# Side-chain swaps in a nanobody against a Planococcaceae DUF2507 protein

The target, a DUF2507 domain-containing protein from Planococcaceae: MSQELTQNVSAFGYELIRDHILSSILGKNEEDILYWAGKELARKFPATTIEEVLQFFADASWGILTLDKQSKDEAFFTLSGAEDLLHITHRCFRLEAGFLAEQHQNMSGLLTECLDDKHERKNSVTFHVKWDLKDPIER

The starting binder, a 116-residue nanobody: QLQLVESGGGLVQAGGSLRLSCTASGSAIFMGWFRQGPGKEREFVAVIAVETGSTYYVDSVKGRFTISRDNAKNTLYLQMNSLKSEDTAVYYCAALTIGTMVSLYWGKGTRVTVSS

The site is mostly helical. At its center, target W36, A37 and E40 lie against binder F30, with binder V47, A49, S54 and Y56 also gathered around the tryptophan. On one side, a hydrophobic patch of target I25, L26 and I33 meets binder F34, F44 and W106. On the other, target K44 meets binder I29 and E51, and target loop residue F45 meets binder I98.

Numbering is sequential along each chain and follows no antibody scheme. Every structure and every change in binding here is computed, not measured. Each step alters the best design so far, called the parent.

## Step 1: F to W at position 30, T to A at position 100

Grafting these two swaps onto the starting design loosens its predicted grip on the target. Binder F30, in CDR1, rests on target W36, A37 and E40, whereas T100, in CDR3, has no lasting contact. The variant cannot be placed on the target with confidence. The larger indole ring may crowd the helix, but the effects of the two swaps cannot be separated. Neither is kept.

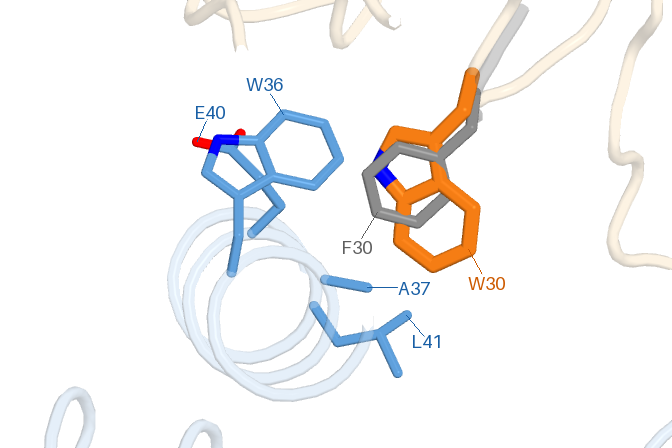
F to W at binder position 30, with the old side chain in gray, the new one in orange and target W36, A37, E40 and L41 in blue. Each close-up shows one of several predicted models, with close polar atoms joined by dashes; the text goes by what most predictions agree on, which may be fewer bonds.

## Step 2: I to M at position 29, T to S at position 52

Where these swaps are made together, predicted affinity climbs sharply. Binder I29 reaches only target K44, while the longer, unbranched M29 also lies against target E40 and L41. Binder S52 keeps the hydrogen bond that threonine makes to target E40. The wider packing of methionine is a plausible source of the gain, though neither swap is tested alone. The double variant becomes the parent.

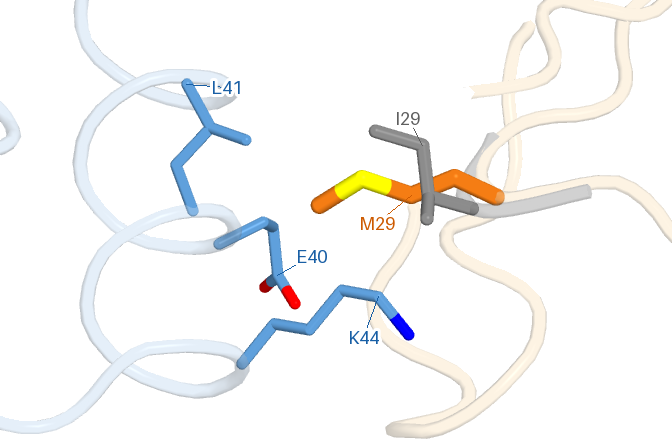
I to M at binder position 29, beside target E40, L41 and K44.

## Step 3: L to Y at position 104

Given tyrosine at 104, the variant is expected to fall far short of the parent in binding. Binder L104, in CDR3, only grazes target I21 and I25, and with tyrosine no reliable complex emerges. A light contact need not mean spare room: a rigid ring with a polar tip may fit poorly beside these aliphatic residues, or may disturb the binder's own loop. L104 stays.

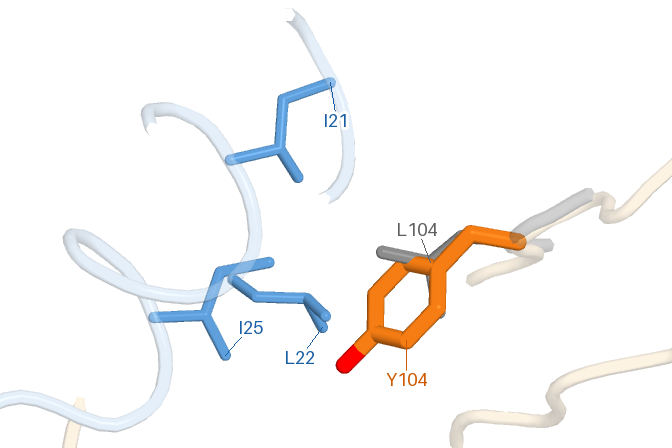
L to Y at binder position 104, with target I21, L22 and I25.

## Step 4: A to N at position 49

Asparagine at 49 is predicted to be strongly affinity-reducing. Binder A49, at the start of CDR2, sets its methyl group against target W36 and E40. The variant has no dependable bound structure, so the reason is an inference: the space is probably too tight for an amide, which would also need hydrogen-bond partners once buried. The parent keeps alanine.

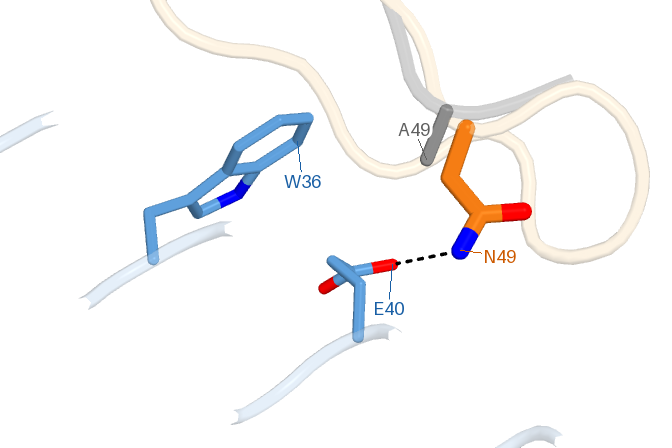
A to N at binder position 49, next to target W36 and E40.

## Step 5: S to T at position 54

Were the binder to take on threonine at 54, the modelled result would be a loss of binding. Binder S54, in CDR2, hydrogen-bonds to target W36 and E40 and nestles against the tryptophan. Threonine retains only the bond to E40. Its added methyl group may shift the residue, giving up target W36 with nothing in return. The swap is dropped.

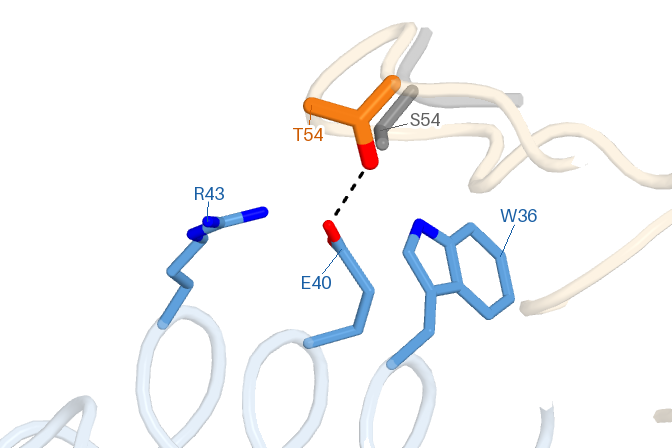
S to T at binder position 54, near target W36, E40 and R43.

## Step 6: F to V at position 30

In the variant with valine at 30, the computed bond with the target is much weaker than in the parent. Binder F30 spreads its ring across target W36, A37 and E40, and with valine the binder's placement becomes uncertain. A short, branched side chain probably cannot cover that stretch of helix, even though it is hydrophobic. F30 remains.

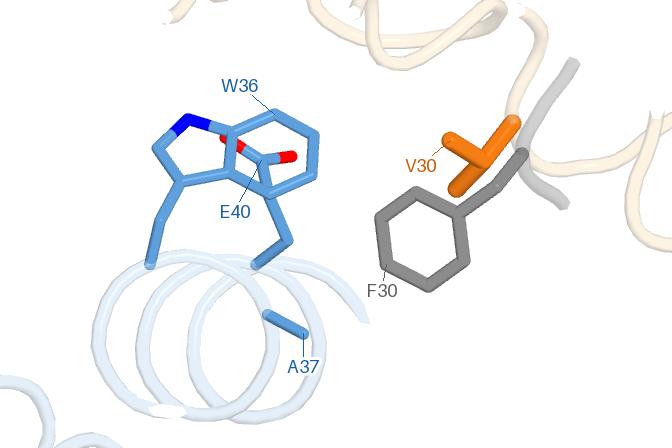
F to V at binder position 30, with target W36, A37 and E40.

## Step 7: E to D at position 51

Grafting aspartate onto the parent at 51 leaves its predicted grip about the same. Binder E51 forms a salt bridge with target K44, and D51 forms it too. The flexible lysine can presumably adjust to an acid that is one methylene shorter. With no clear gain, the parent keeps E51.

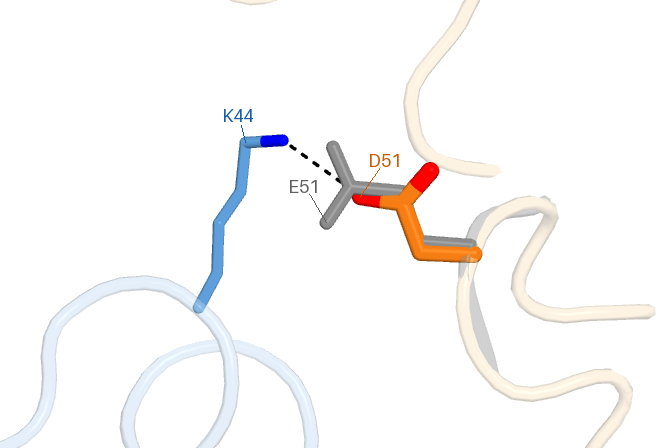
E to D at binder position 51, beside target K44.

## Step 8: M to L at position 29

Where leucine replaces methionine at 29, modelled affinity slips. Binder M29 touches target E40, L41 and K44, but L29 holds only K44, as the starting isoleucine does. Both branched residues seem to lack the reach of methionine's slender chain. This single swap supports a role for M29 in the gain at step 2, and methionine is retained.

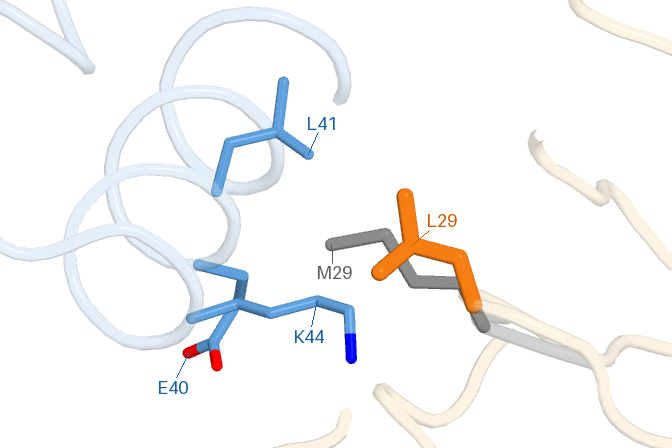
M to L at binder position 29, alongside target E40, L41 and K44.

## Step 9: S to M at position 54, T to R at position 100

Given this pair of swaps, the variant is expected to bind far less well than the parent. Methionine cannot reproduce the hydrogen bonds from binder S54 to target W36 and E40. Arginine adds bulk and positive charge at binder position 100, which has no stable partner on the target. No trustworthy complex is obtained, and either swap could be responsible. Both are discarded.

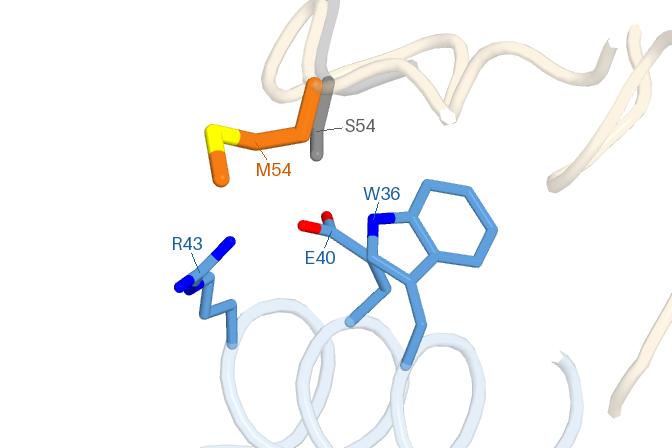
S to M at binder position 54, with target W36, E40 and R43.

## Step 10: T to A at position 55

Alanine at 55 is predicted to be roughly affinity-neutral. Binder T55 merely brushes target W36, and A55 does likewise. The threonine side chain appears to contribute little, although the binder residues on either side of it both engage that tryptophan. The parent is unchanged.

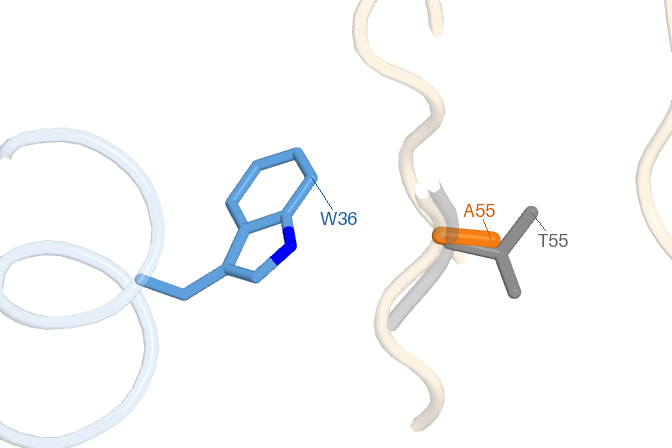
T to A at binder position 55, near target W36.

## Step 11: F to Y at position 30

Were the binder to take on tyrosine at 30, the predicted result would be a large loss of binding. The swap adds only a hydroxyl to the ring that sits on target W36, A37 and E40, yet the variant finds no convincing bound position. The ring's tip probably occupies a snug space that cannot accommodate an extra polar group. Phenylalanine is kept.

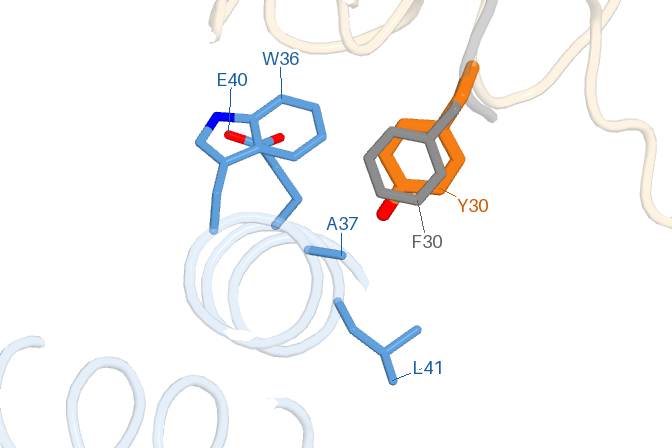
F to Y at binder position 30, among target W36, A37, E40 and L41.

## Step 12: F to Y at position 30, Y to M at position 56

In this double variant, the modelled bond with the target is far weaker than in the parent. Binder Y56 lies across target D32, I33 and W36 and hydrogen-bonds to D32, and methionine offers neither its ring nor its hydroxyl. The variant's own contacts are too uncertain to read. Since tyrosine at 30 is very damaging alone, the result says little about M56. Neither swap goes forward.

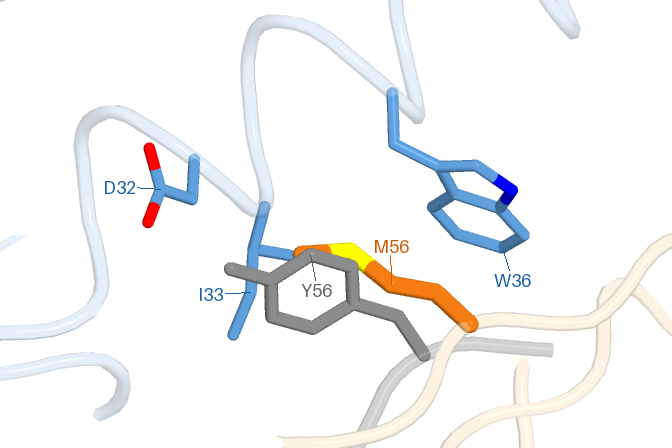
Y to M at binder position 56, beside target D32, I33 and W36.

## Step 13: S to H at position 54

Grafting histidine onto the parent at 54 improves its predicted grip. Binder H54 gives up serine's contacts with target W36 but keeps the hydrogen bond to target E40, adds one to target R43, and packs against both. Elsewhere, binder Y56 loses its hydrogen bond to target D32.

The imidazole ring can both donate and accept hydrogen bonds, which suits a neighboring acid and base. Unlike threonine, it seems to more than repay the loss of W36. This variant becomes the parent.

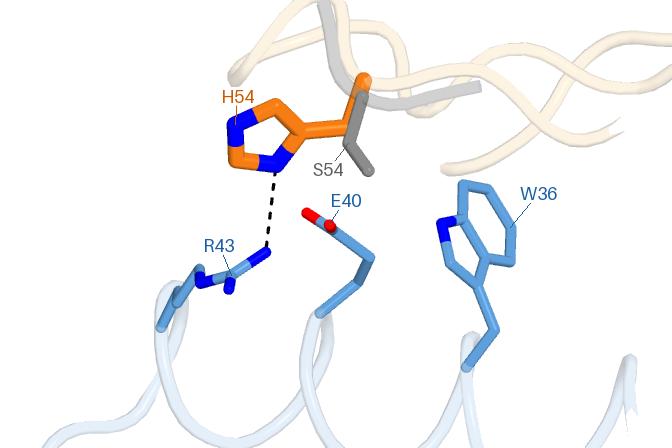
S to H at binder position 54, with target W36, E40 and R43.

## Step 14: F to Y at position 30, H to Y at position 54

Where both tyrosines are introduced, computed affinity drops steeply. The swaps alter the binder ring on target W36, A37 and E40 and remove the imidazole that engages target E40 and R43. No well-defined complex results. Tyrosine at 30 could account for the loss, as in step 11, so the effect of Y54 is unresolved. The parent keeps F30 and H54.

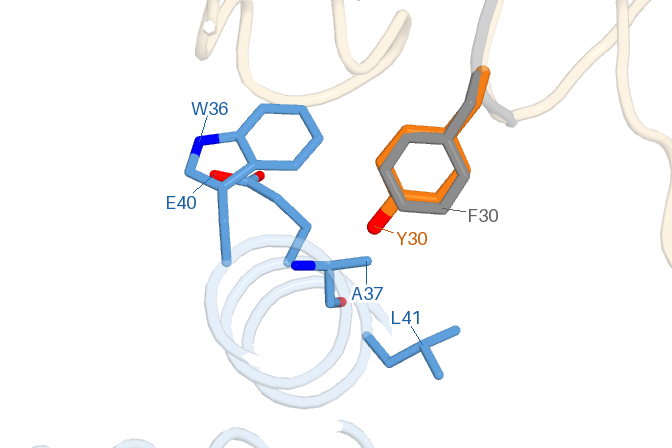
F to Y at binder position 30, with the variant laid onto the earlier design's pose beside target W36, A37, E40 and L41.

## Step 15: S to F at position 52

Given phenylalanine at 52, the variant is expected to roughly equal the parent in binding. Binder S52 hydrogen-bonds to target E40, whereas F52 leans on target R43 and K44. The long stems of these basic residues offer a surface for a ring, and that packing may offset the lost bond. S52 stays.

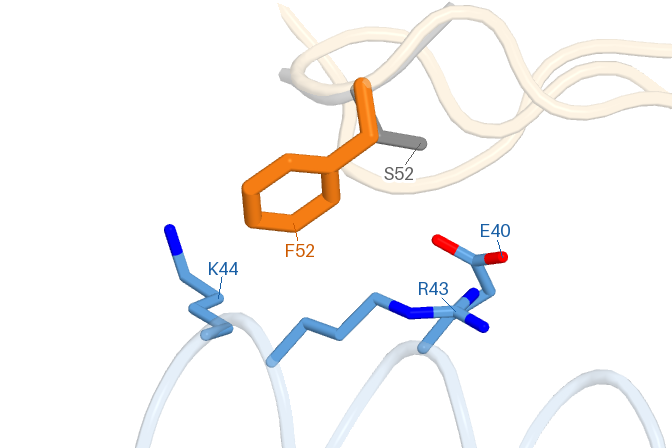
S to F at binder position 52, near target E40, R43 and K44.

## Step 16: M to P at position 101

Proline at 101 is predicted to be affinity-enhancing. Neither methionine nor proline touches the target consistently from this CDR3 position, so the contacts do not explain the gain. Proline restricts the backbone and might hold the loop in a favorable shape, but that is conjecture. P101 is carried into the new parent.

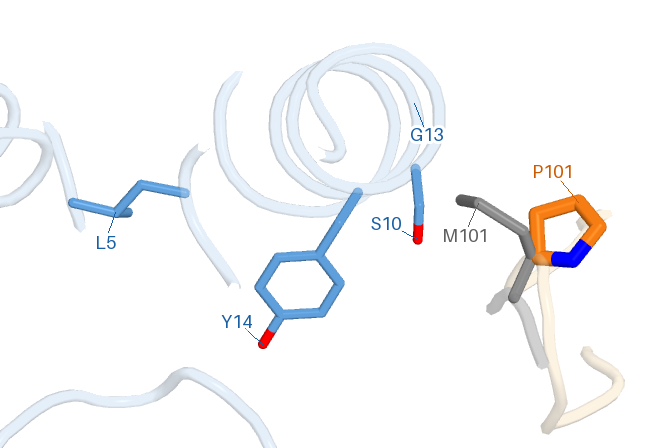
M to P at binder position 101, with target L5, S10, G13 and Y14.

## Step 17: F to M at position 30

Were the binder to take on methionine at 30, a large loss of binding would be expected. Binder M30 still meets target W36, A37 and E40, just as F30 does, so the identity of its partners does not explain the loss. A flexible chain probably fills the space less fully than a flat, rigid ring. The swap is not adopted.

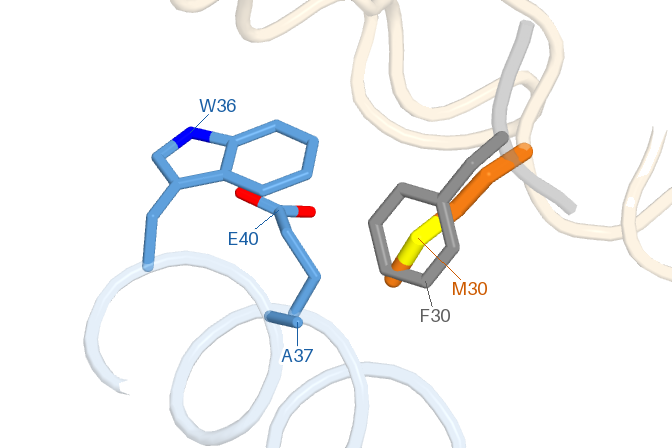
F to M at binder position 30, next to target W36, A37 and E40.

## Step 18: Y to P at position 56

In the variant with proline at 56, the predicted bond with the target is much weaker than in the parent. Binder Y56 covers target D32, I33 and W36, and the proline variant cannot be reliably positioned. Proline removes the aromatic surface and may also distort the strand after CDR2, so the cause could lie in side chain or backbone. Y56 is retained.

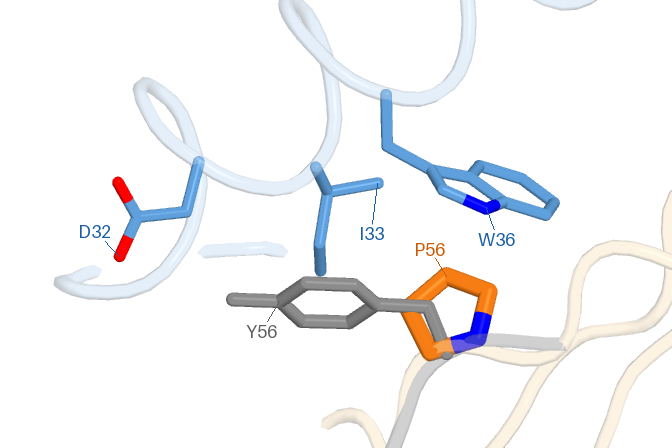
Y to P at binder position 56, with the variant overlaid on the earlier design's pose near target D32, I33 and W36.

## The best design

The best design overall is the variant from step 16: QLQLVESGGGLVQAGGSLRLSCTASGSAMFMGWFRQGPGKEREFVAVIAVESGHTYYVDSVKGRFTISRDNAKNTLYLQMNSLKSEDTAVYYCAALTIGTPVSLYWGKGTRVTVSS

It carries I to M at position 29, T to S at position 52, S to H at position 54 and M to P at position 101. It is predicted to bind far better than the start, and its interface is modelled with confidence. In this model, binder H54 still packs against target E40 and R43 and hydrogen-bonds to E40, but the hydrogen bond to R43 seen at step 13 is absent.

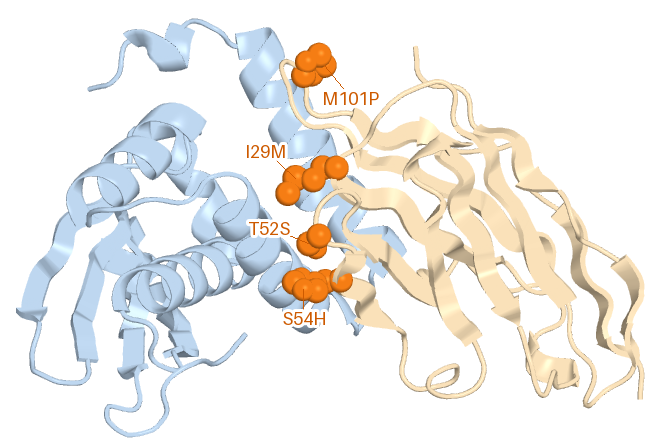
The whole final complex, with the target in pale blue, the binder in pale orange and the side chains that differ from the start as orange spheres.

## What this target wants from a binder

The predictions favor a close fit around target W36, A37 and E40. That means phenylalanine at binder position 30, where valine, methionine and tyrosine each cost a great deal, along with a small alanine at 49 and tyrosine at 56. Binder F34, F44, V47, I98 and W106 supply further hydrophobic contact, though no swap tests them.

Toward target R43 and K44, the predictions favor a long, unbranched methionine at binder position 29 and a histidine at 54 that reaches both target E40 and R43. Either acid at binder position 51 pairs with target K44, position 52 accepts serine or phenylalanine, and 55 accepts threonine or alanine. In CDR3, proline is preferred to methionine at 101 despite having no steady contact.

The predictions argue against replacing binder F30, and against asparagine at 49, leucine at 29, threonine at 54, proline at 56 and tyrosine at 104.